User: What is the target, and where is its binding site?

Advisor: It is a PhnB protein from Actinomycetota, possibly one domain of it. The site is a stretch of beta strand with neighboring helices and loops, offering both nonpolar and charged side chains.

User: The target sequence is: MSIDTTTHVNLRGDARAALEFYRSVFGGDLVAVTYADAHAAQRPEEADQIMWGQVTSPDGFRIMAYDVPSSRPWSRGDSPYFVSVRGADADEVSGYWKRLSADDRSTVVVDLAPSGWAPLYGMVTDPFGVTWVLDVAVTR

The starting design, a 73-residue minibinder, is: MEEIEVEGEDGEEMKRELMRYLKENWDSIKLVYIEEDNITLSTDEMTVKFSKKSLSEEQLDEIYRAIMRRFLR

How should I read the outcomes?

Advisor: All structures and binding outcomes here are computed predictions, not measurements. Each mutant carries swaps in the binder and is compared with the parent sequence, the best design so far.

User: After Lys53Glu, how well does this binder bind?

Advisor: Probably less well than before. The binder's loop residue Lys53 has no steady target contact, yet reversing its charge leaves no reliable pose. The contacts don't explain why.

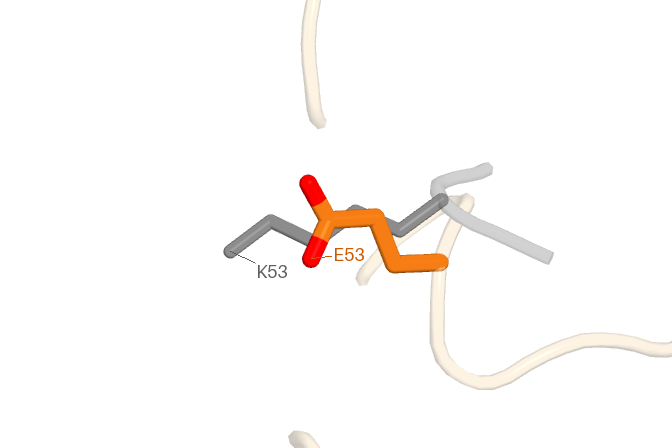
Lys53Glu, with the old side chain gray and the new one orange; target residues, blue in these close-ups, are too distant to appear. Here and below, any dashes link polar atoms that lie close in one sampled model; the discussion ignores those that don't recur across predictions.

User: Any binding benefit from Ile34Val with Lys52Pro?

Advisor: None. It's a predicted liability. In the parent, Ile34 sits on the binder's second strand against the target's Val33 and Asp37, and Lys52 forms a salt bridge with that aspartate. Valine is smaller and proline uncharged, so either could explain why the mutant's placement becomes uncertain.

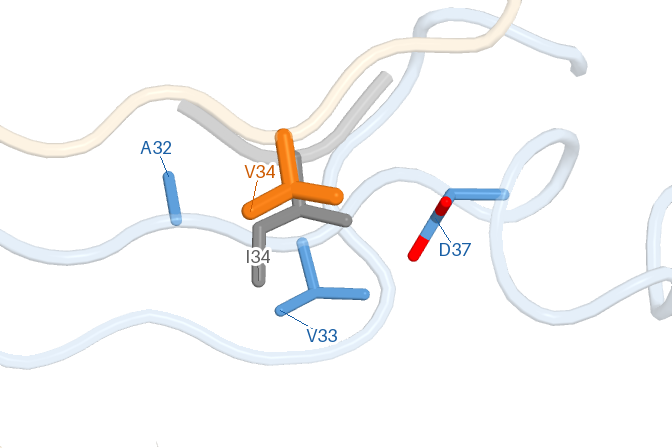
Ile34Val beside the target's Ala32, Val33 and Asp37.

User: Is binding increased, decreased or unchanged by Tyr33Arg, Glu57Leu and Ile67Met?

Advisor: Predicted to be sharply decreased, with no dependable pose. The binder's Tyr33 rests on the target's Arg16, Leu30 and Ala32 and hydrogen-bonds to its Glu20. Arginine might be repelled by Arg16. The binder's helical Glu57 and Ile67 make little or no contact, but can't be ruled out.

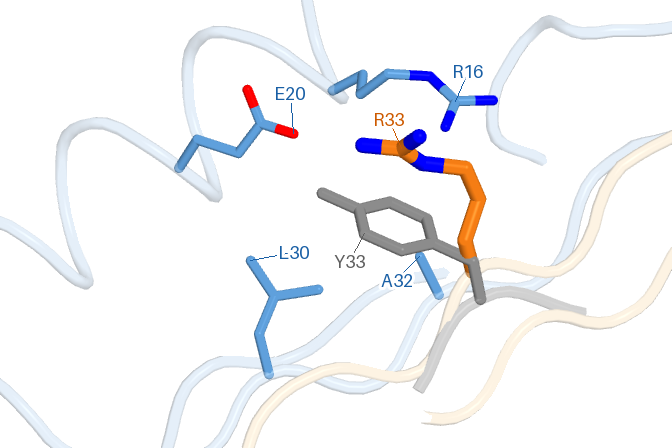
Tyr33Arg overlaid on the parent's pose, with the target's Arg16, Glu20, Leu30 and Ala32.

User: How well does it bind after Tyr33Glu and Ile34Trp?

Advisor: Probably far less well, and the model can't place it confidently. Glutamate removes the binder's ring and brings negative charge toward the target's Glu20, while tryptophan may be too bulky beside the target's Val33.

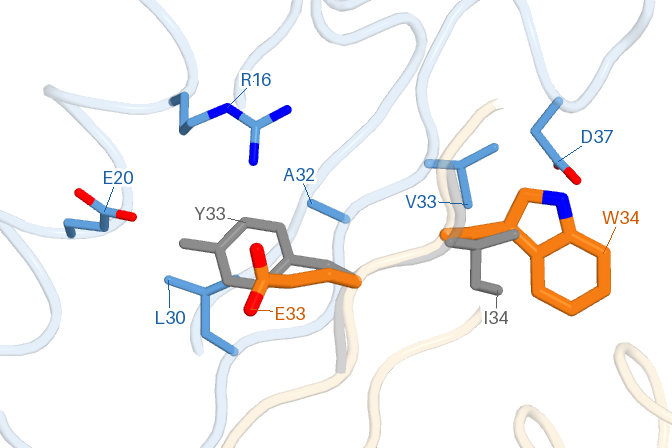
Tyr33Glu and Ile34Trp overlaid on the parent's pose, near the target's Arg16, Glu20, Val33 and Asp37.

User: Does Glu36Tyr bring any benefit?

Advisor: No, it's a predicted drawback. The binder's loop residue Glu36 lies against the target's Ala36. With tyrosine no clear pose emerges, perhaps because the ring fits poorly there.

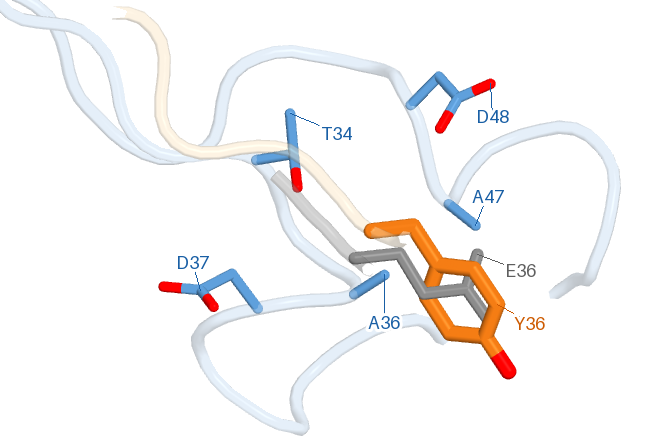
Glu36Tyr near the target's Thr34, Ala36, Asp37, Ala47 and Asp48.

User: How would you classify the effect of Glu35Arg?

Advisor: Greatly decreased binding is predicted, with no settled pose. The binder's loop residue Glu35 forms a salt bridge with the target's Arg16 and touches its Thr34. Arginine likely turns that attraction into repulsion.

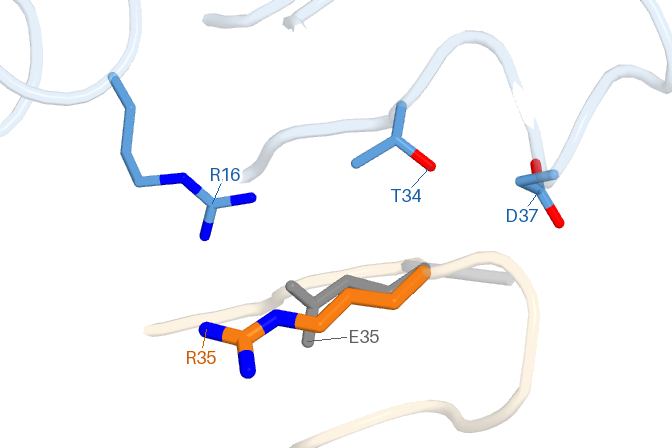
Glu35Arg overlaid on the parent's pose, with the target's Arg16, Thr34 and Asp37.

User: How does it fare after Leu31Gln, Tyr33Ala and Glu57Asp?

Advisor: It probably binds much less well, and its position is unresolved. The binder's Leu31, like Tyr33, covers the target's Leu30, and it also meets the target's Arg23. Polar glutamine and small alanine plausibly strip away that cover. The binder's Glu57 only grazes the target's His39.

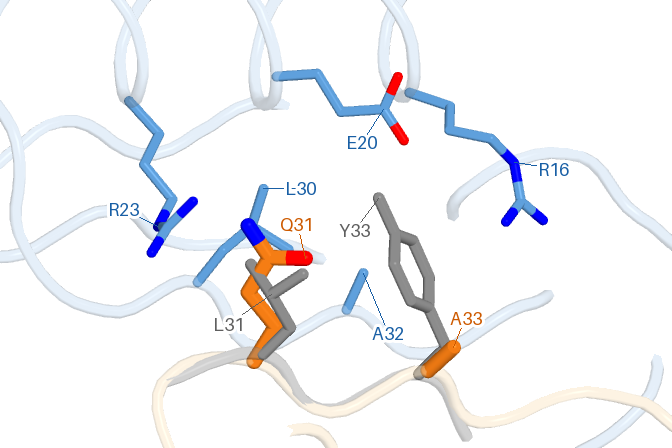
Tyr33Ala and Leu31Gln overlaid on the parent's pose, near the target's Arg16, Glu20, Arg23 and Leu30.

User: Is anything gained from Val32Asp?

Advisor: No, it's a large predicted liability. The binder's Val32 makes backbone hydrogen bonds with the target's Leu30 and Ala32, pairing the two strands, and leans on the target's Val31. Aspartate suits strands poorly and is costly to bury, which may explain why no convincing pose remains.

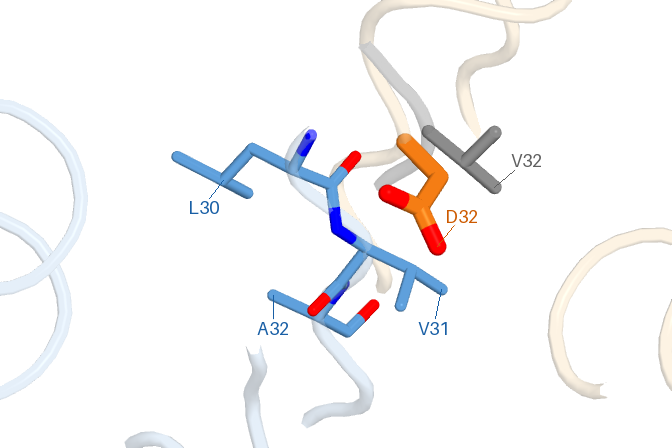
Val32Asp overlaid on the parent's pose, with the target's Leu30, Val31 and Ala32.

User: Do Lys30Arg, Leu31Ile and Tyr64Lys increase binding, decrease it or leave it unchanged?

Advisor: A large increase is predicted, making this the parent sequence. The binder's Arg30 keeps its backbone bond to the target's Leu30 and adds a salt bridge to Asp29, despite nearing the target's positive Arg23. The binder's Ile31 preserves leucine's contacts, while Lys64, on its second helix, replaces a hydrogen bond to the target's Asp37 with a salt bridge. The binder's Glu57 also gains a hydrogen bond to the target's His39, and Phe71 reaches the target's Leu30. Better charge pairing is a plausible reason, though no swap can be credited alone.

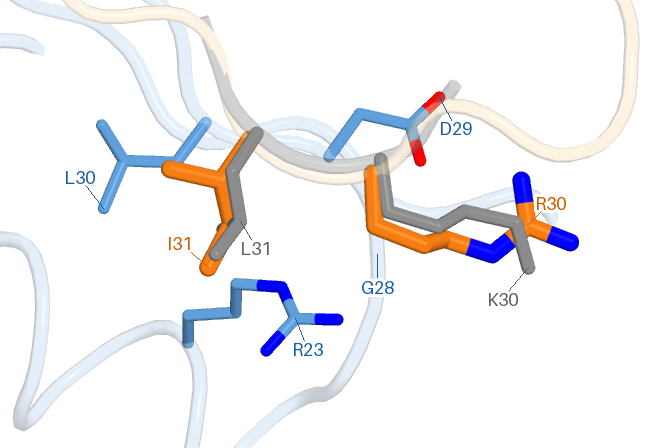
Lys30Arg and Leu31Ile beside the target's Arg23, Gly28, Asp29 and Leu30.

User: After Glu35His, Met68Ala and Phe71Arg, how well does it bind?

Advisor: Probably far less well, with no trustworthy pose. Histidine gives up the negative charge facing the target's Arg16. The binder's helical Met68 and Phe71 both cover the target's Val31, and Met68 also meets its Trp52. Alanine and arginine seem poor substitutes on this nonpolar patch.

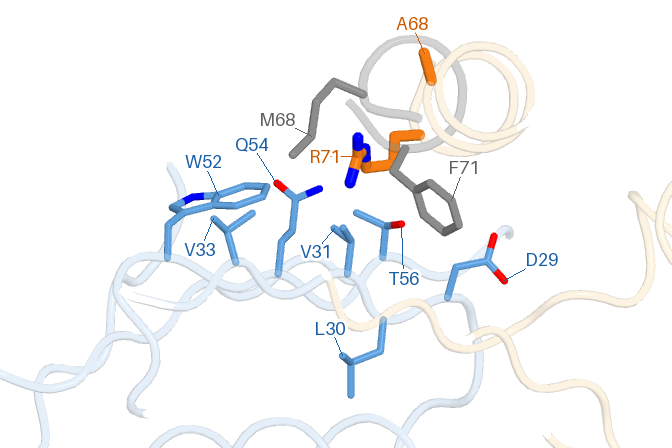
Phe71Arg and Met68Ala near the target's Asp29, Val31, Trp52 and Gln54.

User: Any benefit from Leu60Met, Lys64Tyr and Leu72His?

Advisor: None. They're a predicted setback. The binder's Tyr64 loses the salt bridge to the target's Asp37 and merely brushes its Val33. The binder's His72 drops leucine's contact with the target's Trp52, and Met60 loses a faint touch on Asp37. Other contacts fade too, so the cost may be shared.

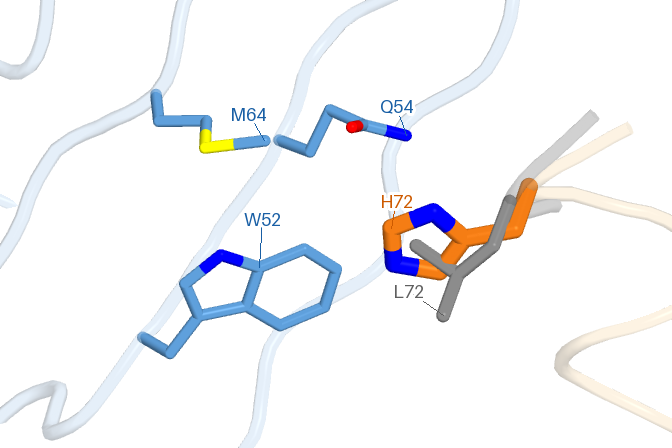
Leu72His near the target's Trp52, Gln54 and Met64.

User: How do you classify Tyr33Asn, Lys64Val and Leu72Ile together?

Advisor: Predicted binding is steeply decreased, and the pose is uncertain. Asparagine lacks the ring that spans the target's Arg16 and Leu30, and valine cannot form a salt bridge with its Asp37. Isoleucine, replacing the binder's leucine beside the target's Trp52, is chemically the mildest change.

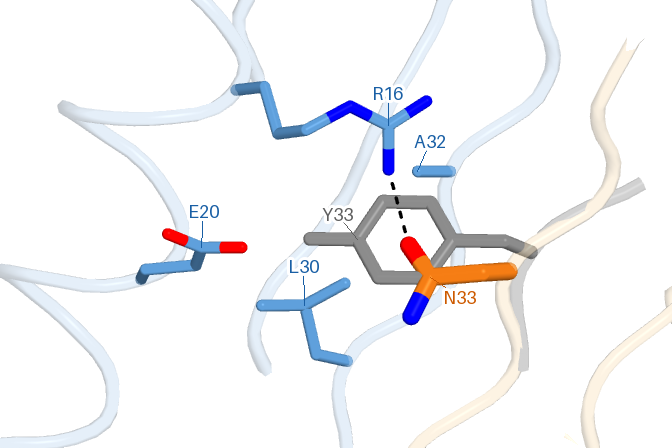
Tyr33Asn near the target's Arg16, Glu20, Leu30 and Ala32.

User: How well does it bind with Glu35Asp and Glu57Gln?

Advisor: Probably less well than before. The binder's Gln57 keeps the hydrogen bond to the target's His39. Its Asp35 still touches the target's Thr34, but loses the Arg16 salt bridge and sits near the target's negative Asp48. That suggests reach matters as well as charge.

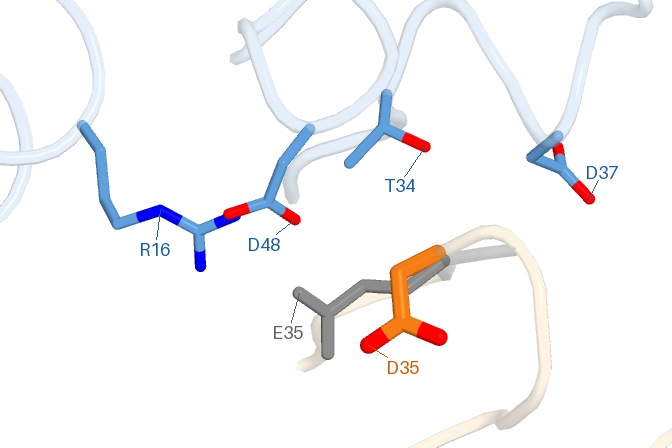
Glu35Asp with the target's Arg16, Thr34, Asp37 and Asp48.

User: Does Lys23Tyr offer any benefit?

Advisor: Yes, a predicted benefit, and this mutant becomes the parent sequence. Neither residue at this position in the binder's first helix steadily touches the target, so the contacts leave the gain unexplained.

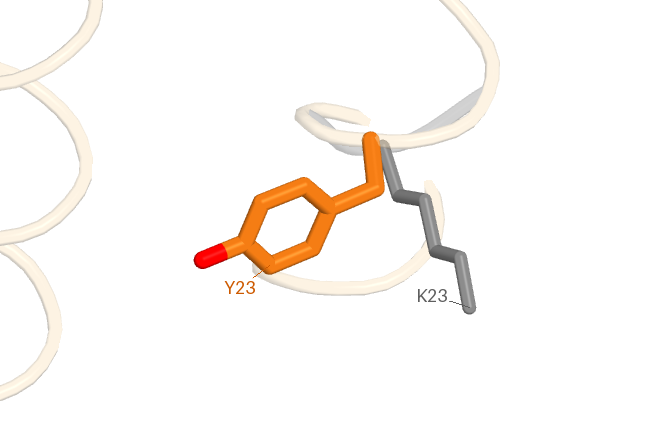
Lys23Tyr, with no target residue close enough to be drawn.

User: Which way does binding move with Ile29Val, Glu35Lys and Arg70Asn?

Advisor: It is predicted to decrease greatly. The binder's Lys35 puts a like charge beside the target's Arg16, and Asn70 loses a salt bridge to the target's Asp29, both likely costs. The binder's Val29 skims Asp29 as isoleucine does. Its Ile34 gains a hydrogen bond to the target's Thr34, but Phe71 loses contacts with the target's Leu30 and Gln54.

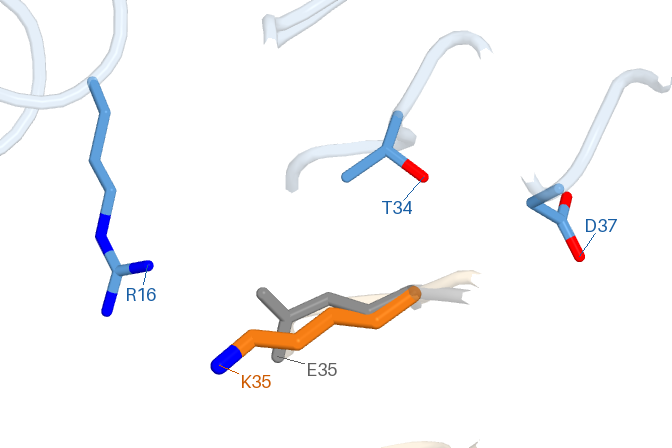
Glu35Lys with the target's Arg16, Thr34 and Asp37.

User: After Ile34Leu and Leu72Ala, how well does it bind?

Advisor: Probably better than before, so both swaps enter the parent sequence. The binder's Leu34 retains isoleucine's strand pairing and packing and adds a hydrogen bond to the target's Thr34. Its Ala72 still touches the target's Trp52, though Phe71 slips off the target's Leu30. The strand may sit better, but neither swap is tested alone.

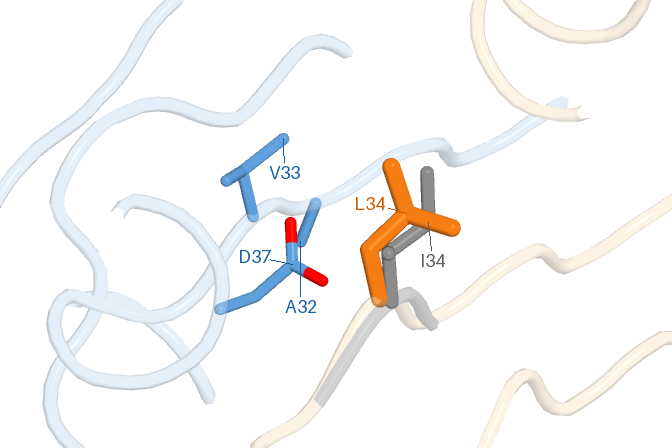
Ile34Leu beside the target's Ala32, Val33 and Asp37.

User: Any binding benefit from Arg30Tyr and Lys52Arg?

Advisor: None. They're a major predicted liability. The binder's Arg52 keeps the salt bridge to the target's Asp37. Its Tyr30 keeps the backbone bond but trades the bridge to the target's Asp29 for packing on Arg23, the likelier cost. The binder's Glu35 also loses touch with the target's Thr34.

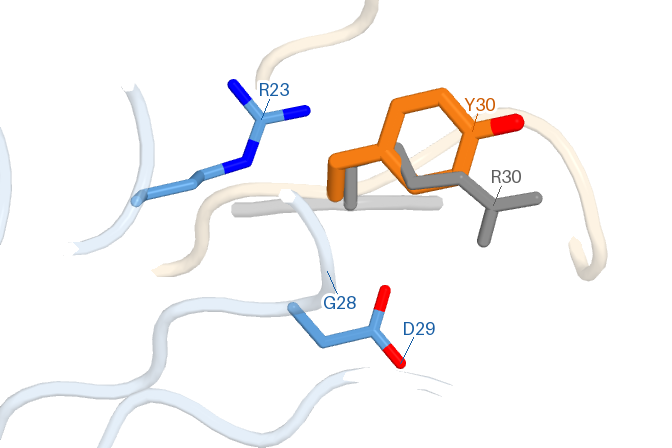
Arg30Tyr near the target's Arg23, Gly28 and Asp29.

User: Which design comes out best overall?

Advisor: The one carrying Lys23Tyr, Lys30Arg, Leu31Ile, Ile34Leu, Tyr64Lys and Leu72Ala. It is predicted to bind far better than the start, with a confidently modelled interface.

Its sequence is: MEEIEVEGEDGEEMKRELMRYLYENWDSIRIVYLEEDNITLSTDEMTVKFSKKSLSEEQLDEIKRAIMRRFAR

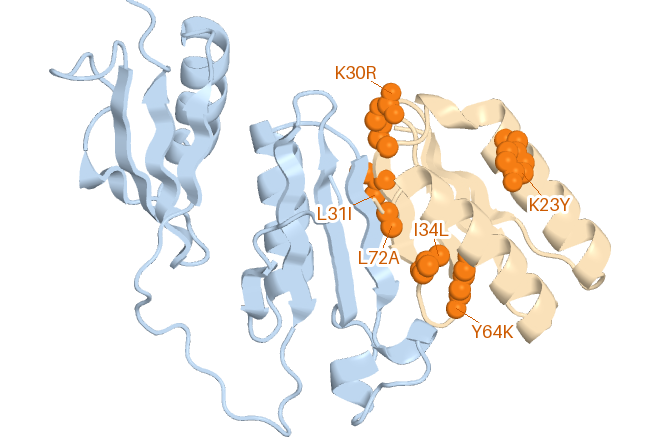
The final complex, with the target pale blue, the binder pale orange and side chains that differ from the start as orange spheres.

User: What does this target want from a binder?

Advisor: The predictions favor a binder strand at positions 30 to 34, paired with the target's backbone. It carries nonpolar side chains at 31, 32 and 34 and tyrosine at 33, while the binder's Met68 and Phe71 cover the target's patch around Val31 and Trp52.

They also favor matched charges: the binder's Glu35 facing the target's Arg16, its Arg30 and Arg70 facing Asp29, and its Lys52 and Lys64 facing Asp37.

On the binder, they argue against positive charge at 35, aspartate at 32, tyrosine at 36 and glutamate at 53. Shortening Glu35, replacing Tyr33 or removing those salt bridges also looks unfavorable, though that evidence comes from combined swaps.